The binder covers a surface of the toxin CcdB where the hydrophobic end of the last helix meets neighbouring strands and loops, with charged residues around the rim.

The target sequence: MAHLDVFRNPDATTASVIPYVVDVQSELLADLPTHVVIPLAYPEAIETPILRLNPKVGVGDTALVVLTQDMASVSNRLLRHPVANLSPQRDEILAALDFLFTGF

The starting minibinder, 65 residues long: MKFLRILEFPESGQILRFYKKGDRIYLHIVDPEDTDPYYAPAIEARREGGEIKLLSVLVPKEDLQ

Structure prediction before any mutation:
């Protein structure tokens, strides 16, 4: 399990709007029983994306919006079989996290 | 407790409260259905090597008062 691995959304009740989550847990803490994840939503599901907070990313050919403000803690048992990794867009994701926590 | 920032997101109704304890920032995701008398789930953030590092934690509710 690696930093910025993408998984299918384990919550079936939201999966039609939020197909994936991205693991933003620090690599040094990857063995802990819970991980911090951020939902990746279809752009049409988002009425008003917030500049800097909600960057667009790609998983395969699918464009998605990072819902940084909706981060959650999930059991690492739910994070199986990563389907992608967002390291090429690491800077955008880290900037969104900085903006959420500091407002800059 | 004095919160550094409180963010409200009208679309979801979500309320995020940020506070500092020591050299770390905590994000409390307000959950009106949380009945635990002592602890609440939160996300701890610290900066190490210029990079923000996140951890899922439980924080004492007395820190949230």
């Amino acid at each position: 399990m690696a930093h910025l691995d993408v998984f299918r959304n384990p919550d079936a009740t939201t999966a039609s709007v939020i197909p994936y989550v991205v693991d933003v847990q620090s690599e040094l803490l990857a063995d802990l029983p819970t991980h911090v994840v951020i939902p990746l939503a279809y752009p049409e599901a988002i009425e008003t994306p917030i500049l800097r907070l909600n960057p667009k990313v790609g998983v395969g050919d699918t464009a998605l919006v990072v819902l940084t403000q909706d981060m959650a803690s999930v059991s690492n048992r739910l994070l199986r079989h990563p389907v992608a990794n967002l390291s090429p867009q690491r800077d955008e994701i880290l900037a969104a996290l900085d903006f959420l926590f500091t407002g800059f | 407790m004095k919160f550094l920032r409180i963010l409200e997101f009208p679309e979801s109704g979500q309320i995020l409260r940020f506070y500092k304890k020591g050299d770390r920032i905590y994000l409390h995701i307000v959950d009106p259905e949380d009945t635990d008398p002592y602890y609440a789930p939160a996300i701890e953030a610290r900066r190490e090597g210029g990079e923000i590092k996140l951890l899922s934690v439980l924080v004492p509710k007395e820190d949230l008062q």

All structures and outcomes here are computed predictions, and real binding may differ. Each candidate is made from the parent sequence, the best design so far.

## Strand 2 phenylalanine

The binder's F18 rests against target L100 and F101, so what follows from F18I? The swap is expected to reduce affinity. No reliable binding position emerges, perhaps because isoleucine cannot cover the helix end as the ring does.

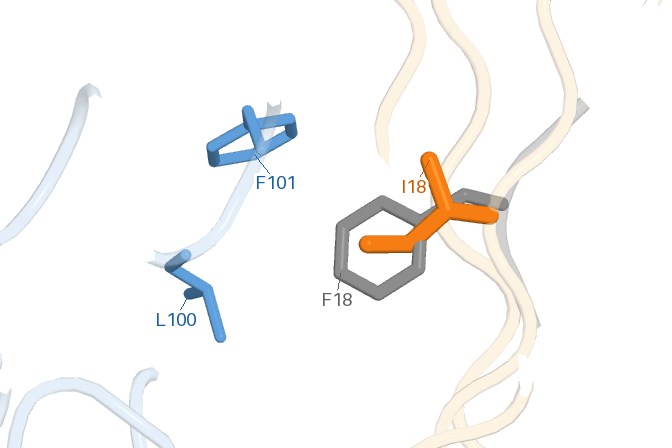
F18I overlaid on the parent's pose, with the old side chain gray, the new one orange, and target L100 and F101 blue. In every panel, a dashed line is a polar contact in that particular model; a bond that most other predictions lack is treated as absent in the text.

## Swaps across three strands

Binder I25 grazes target F101, I43 contacts target V36 and M71, and E51 pairs with target R90. What about I25T, I43L and E51M together? Predicted affinity falls, and the binder's placement becomes uncertain. Removing a salt bridge may contribute, but no swap is isolated.

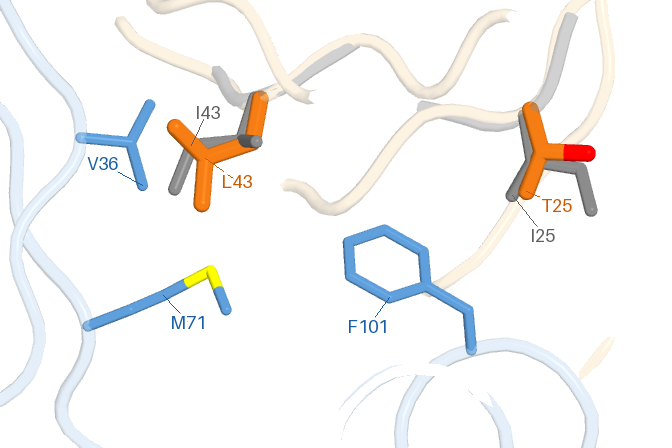
I43L and I25T overlaid on the parent's pose, near target V36, M71 and F101.

## Arginine at 14

What does Q14R do, where glutamine only brushes target Q69 and D70? It is expected to enhance affinity greatly, and is carried forward. Arginine lies against target D70 and hydrogen-bonds to the M71 backbone, probably anchoring that loop, although binder L16 loses contact with target Q69.

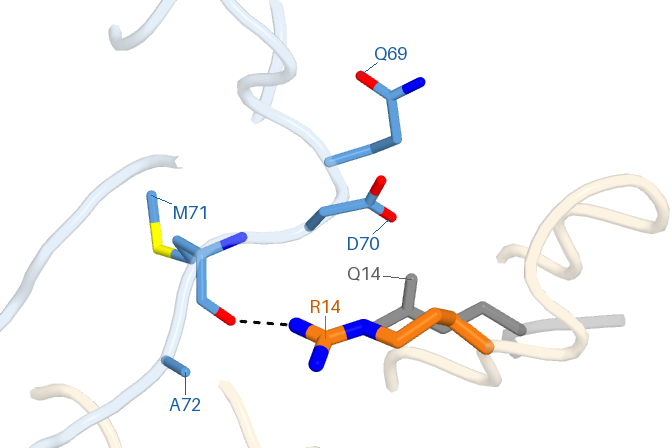
Q14R beside target Q69, D70, M71 and A72.

## Threonine at 14

Now R14T replaces that loop contact, alongside L4I and V30P at positions without steady target contacts. What happens? Predicted affinity is essentially unchanged, so the parent sequence stays. Threonine hydrogen-bonds to target D70, and binder E11 gains contacts with target I46 and E47, which may compensate for losing arginine.

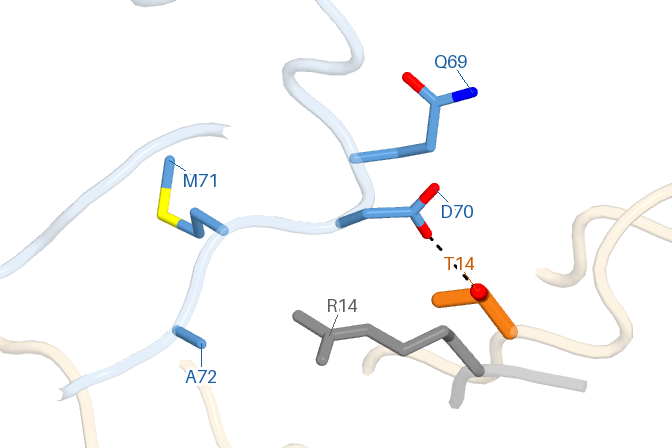
R14T beside the target's Q69 to A72.

## A ring at 7

Binder L7 leans on target F104. How does L7F fare? It is expected to reduce affinity. The ring no longer meets F104 and only skims target L100, suggesting that the larger side chain fits this spot poorly.

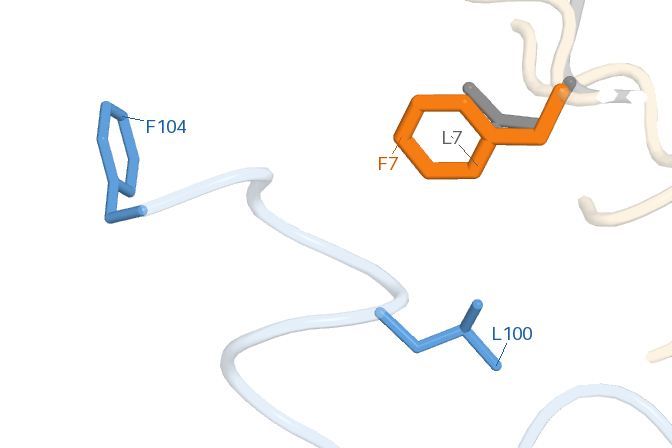
L7F with target L100 and F104.

## Strands 4 and 5

Binder A45 touches target F101, E51 meets target R90 and L94, and L55 lightly contacts target Q25, L28, L32 and V36. What of A45L, E51I and L55I? A large drop in affinity is predicted, with no dependable pose. Crowding at F101 and the missing salt bridge are both plausible causes.

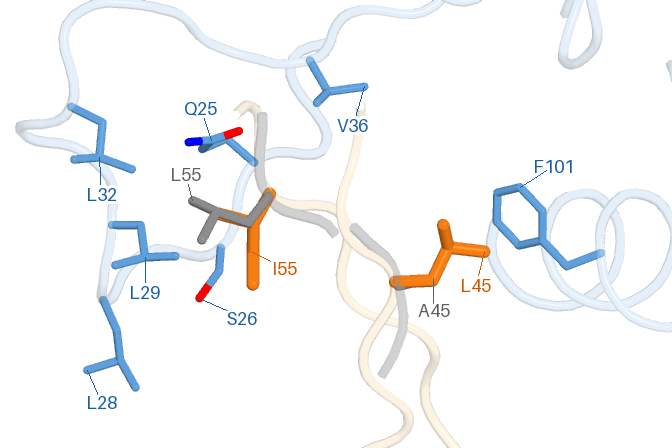
L55I and A45L near target Q25, L32, V36 and F101.

## An isomer at 52

Does I52L matter, given that isoleucine sits against target L97 and F101? It is expected to enhance affinity, and joins the parent sequence. Leucine keeps only the F101 contact, so the contacts do not explain the gain.

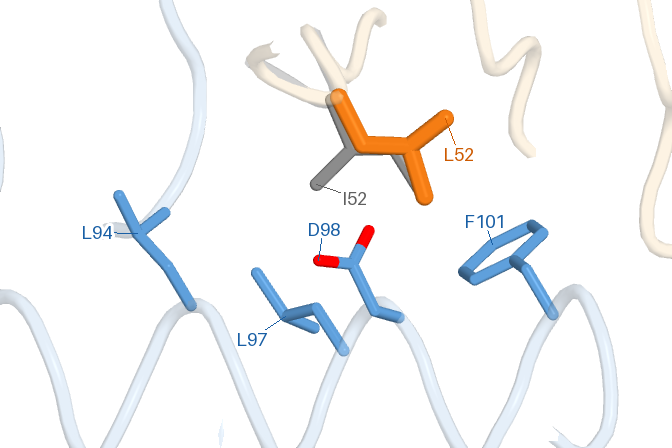
I52L among target L94, L97, D98 and F101.

## Lysine at 5

Binder R5 hydrogen-bonds to the backbone of target L100 and F101. What does R5K change? Expected affinity holds level, and the swap is not kept. Lysine makes those bonds and reaches the target G103 backbone too; either cation seems to suit the carbonyls at a helix end.

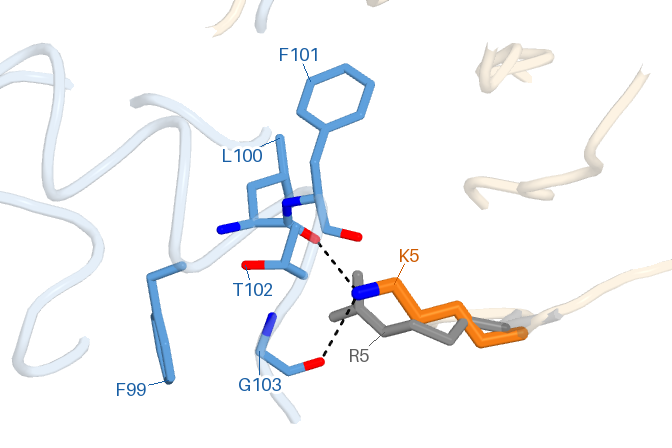
R5K beside target L100, F101 and G103.

## Positions 5, 42 and 55

Suppose R5K returns at the helix end with A42V and L55R, where A42 grazes target S73 and L55 grazes target Q25 and V36. What then? This candidate is expected to enhance affinity, and all three swaps are carried forward. K5 keeps the backbone bonds, V42 has no steady contact, and R55 settles against target L29 and L32. That packing may help, even though binder L54 and S56 lose some hydrogen bonds.

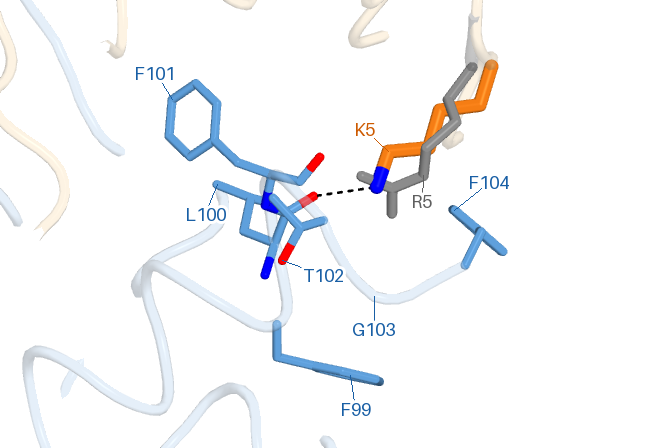
R5K beside the target's F99 to F104.

## Glycine at 52

Binder L52 now contacts target D98 and F101. What does L52G bring? Predicted affinity drops sharply, and the binder cannot be placed reliably. Glycine offers no side chain for packing and may also loosen the strand.

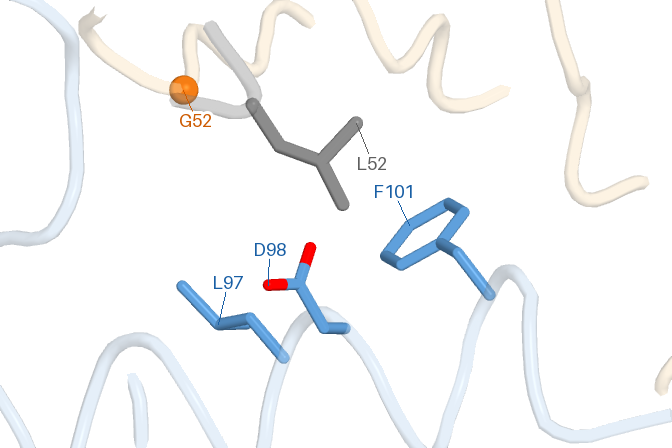
L52G overlaid on the parent's pose, near target L97, D98 and F101.

## Arginine at 5

With K5 bonded to the backbone of target L100 and F101, what does the reversal K5R do? No appreciable change in affinity is expected, so lysine stays. Arginine retains the F101 bond, again suggesting that either residue serves.

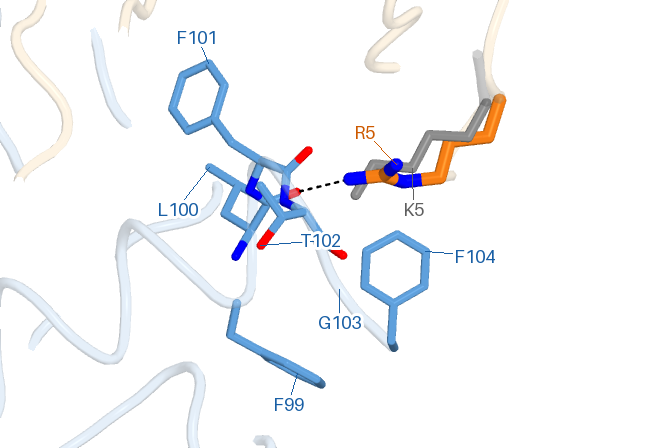
K5R beside target L100 and F101.

## Leucine at 55

And the reversal R55L, where arginine lies along target L29 and L32? It is expected to reduce affinity greatly, so R55 matters in this parent sequence. Leucine touches the same pair, leaving no local explanation. Elsewhere, binder K5 loses its bond to target F101 and binder F9 leaves target I50, hinting at a shifted fit.

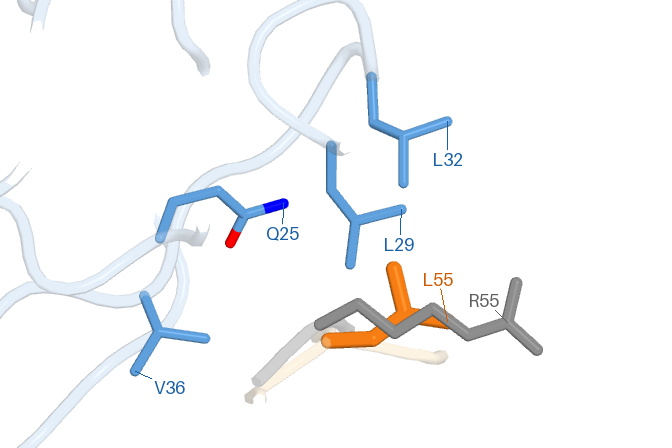
R55L with target Q25, L29, L32 and V36.

## Leucine at 14

Binder R14 now hydrogen-bonds to the backbone of target Q69, D70 and M71. How does R14L compare? A steep loss of affinity is predicted, without a trustworthy pose. Unlike arginine and threonine, leucine has no hydrogen-bonding side chain, which this loop probably needs.

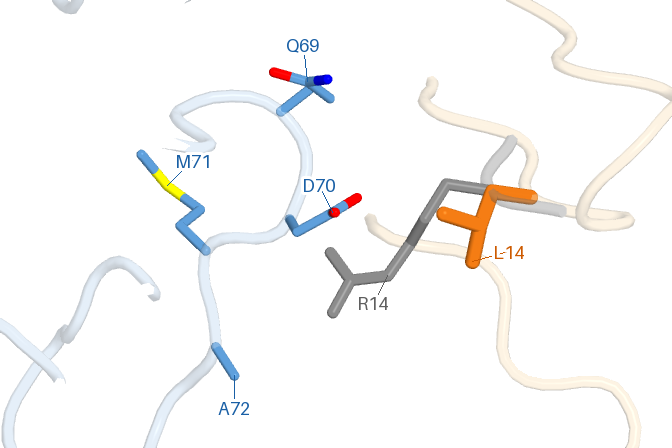
R14L overlaid on the parent's pose, beside the target's Q69 to A72.

## Positions 9, 43 and 54

Binder F9 covers target I50, L53 and Q69; I43 meets target V36 and M71; L54 meets target V36, L97 and F101. What do F9I, I43P and L54V do? Together they are expected to reduce affinity greatly. Proline keeps its position's contacts, but I9 packs only against Q69, and V54 only against V36. Lost hydrophobic coverage probably outweighs gains such as V54's backbone bond to target S26.

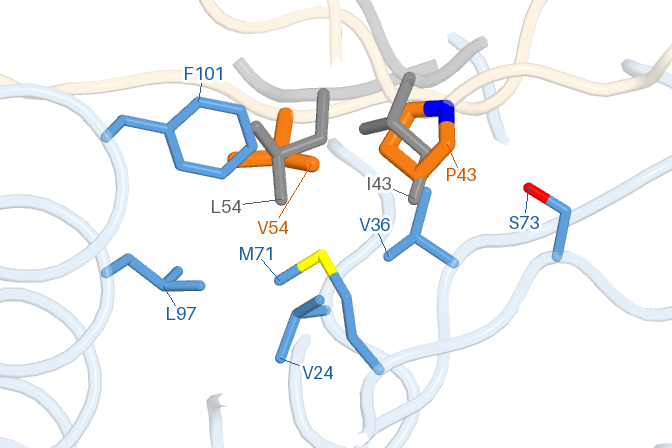
L54V and I43P near target V36, M71, L97 and F101.

## Positions 7, 27 and 51

Binder L7 touches target F104, L27 touches target M71 and F101, and E51 meets target R90 and L94. Where do L7Q, L27Y and E51D lead? Expected affinity is much lower. Y27 adds contact with target L100 and a bond to the Q69 backbone, but Q7 has no steady partner and D51 keeps only the salt bridge. Lost packing or a buried hydroxyl could be responsible.

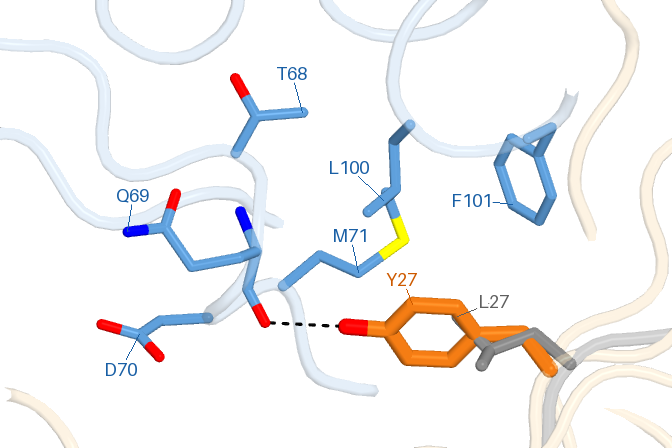
L27Y among target Q69, M71, L100 and F101.

## Positions 11, 43 and 47

Binder E11 bonds to the backbone of target E47 despite their like charges, I43 contacts target V36 and M71, and R47 forms a salt bridge with target D98. What comes of E11R, I43L and R47H? They are expected to reduce affinity greatly, and no clear pose results. Losing the bridge may outweigh any relief of repulsion, though the swaps cannot be separated.

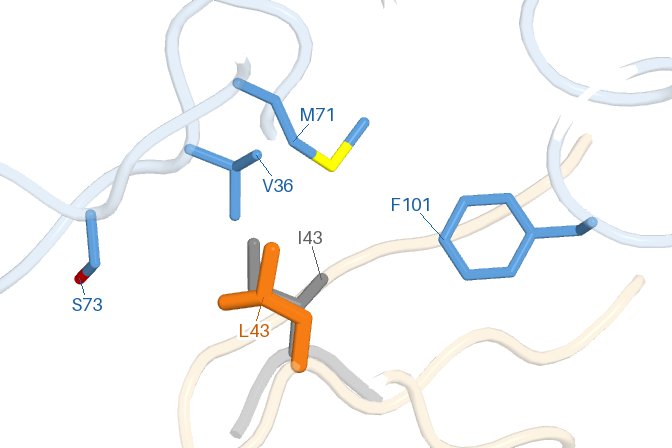
I43L with target V36, M71, S73 and F101.

## Tyrosine at 47

What if R47Y alone replaces the partner of target D98? Predicted affinity falls steeply. Tyrosine touches and hydrogen-bonds to D98, but a neutral contact seems a poor substitute for a charge pair.

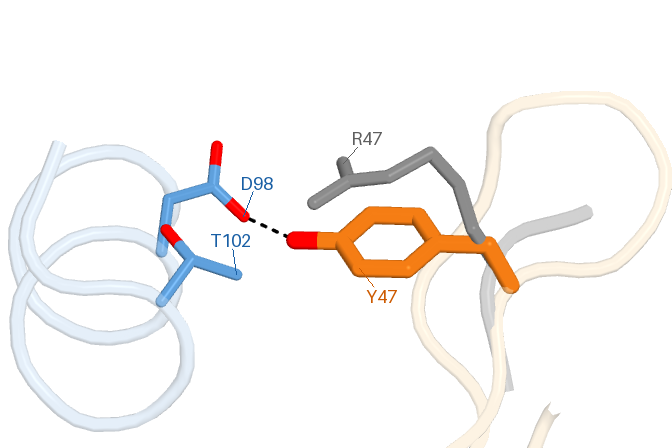
R47Y beside target D98 and T102.

## Methionine at 47

How about R47M, placing a flexible, uncharged chain at that same salt bridge? This too is expected to reduce affinity greatly. The pose is unresolved, consistent with a need for positive charge opposite target D98.

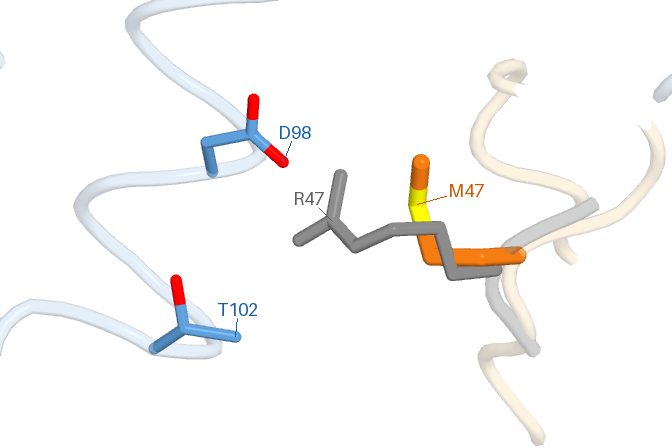
R47M overlaid on the parent's pose, beside target D98 and T102.

## Positions 5, 9 and 29

Binder K5 bonds to the target's helix end, F9 covers target I50, L53 and Q69, and I29 brushes target M71. What follows from K5E, F9I and I29V? Affinity is expected to fall a long way. E5 has no steady contact, I9 retains only Q69, and V29 still brushes M71. Glutamate cannot donate hydrogen bonds to carbonyls, and the missing ring may add to the cost.

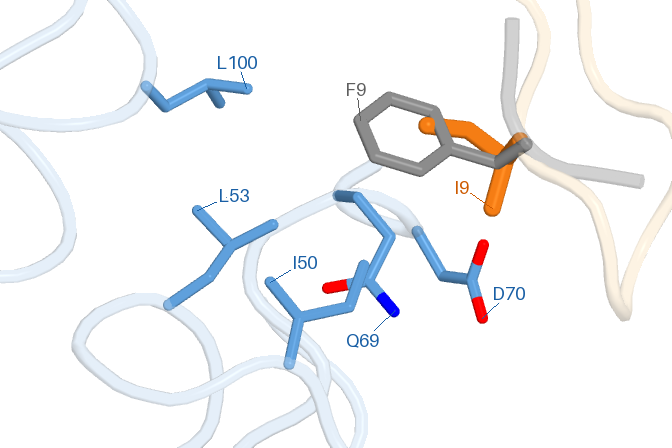
F9I with target I50, L53 and Q69.

## What the target wants

The best design is the ninth candidate, carrying R5K, Q14R, A42V, I52L and L55R, with predicted affinity far above the start.

Its sequence: MKFLKILEFPESGRILRFYKKGDRIYLHIVDPEDTDPYYAPVIEARREGGELKLRSVLVPKEDLQ

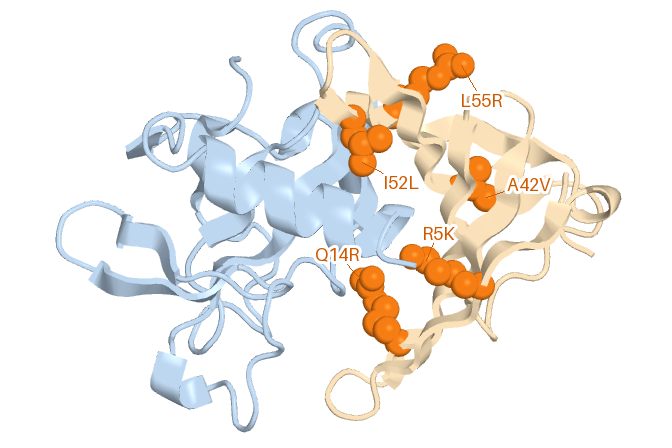
The final complex, with the target pale blue, the binder pale orange and the changed side chains as orange spheres.

The predictions favor a hydrophobic binder face around target L100 and F101, built from F18, L27, A45, L52 and L54, with L7 against target F104. Single swaps support the ring at 18 and leucines at 7 and 52. The evidence for binder F9, L27, I43, A45 and L54, and for E51 opposite target R90, comes from combined swaps and is less certain.

Around that face, they favor a hydrogen-bonding residue such as arginine at 14 for the target's Q69 to M71 loop, arginine at 47 opposite target D98, arginine at 55 along target L29 and L32, and lysine or arginine at 5. They disfavor stripping the side chain from 52, removing the charge at 47, and placing leucine at 14 or 55.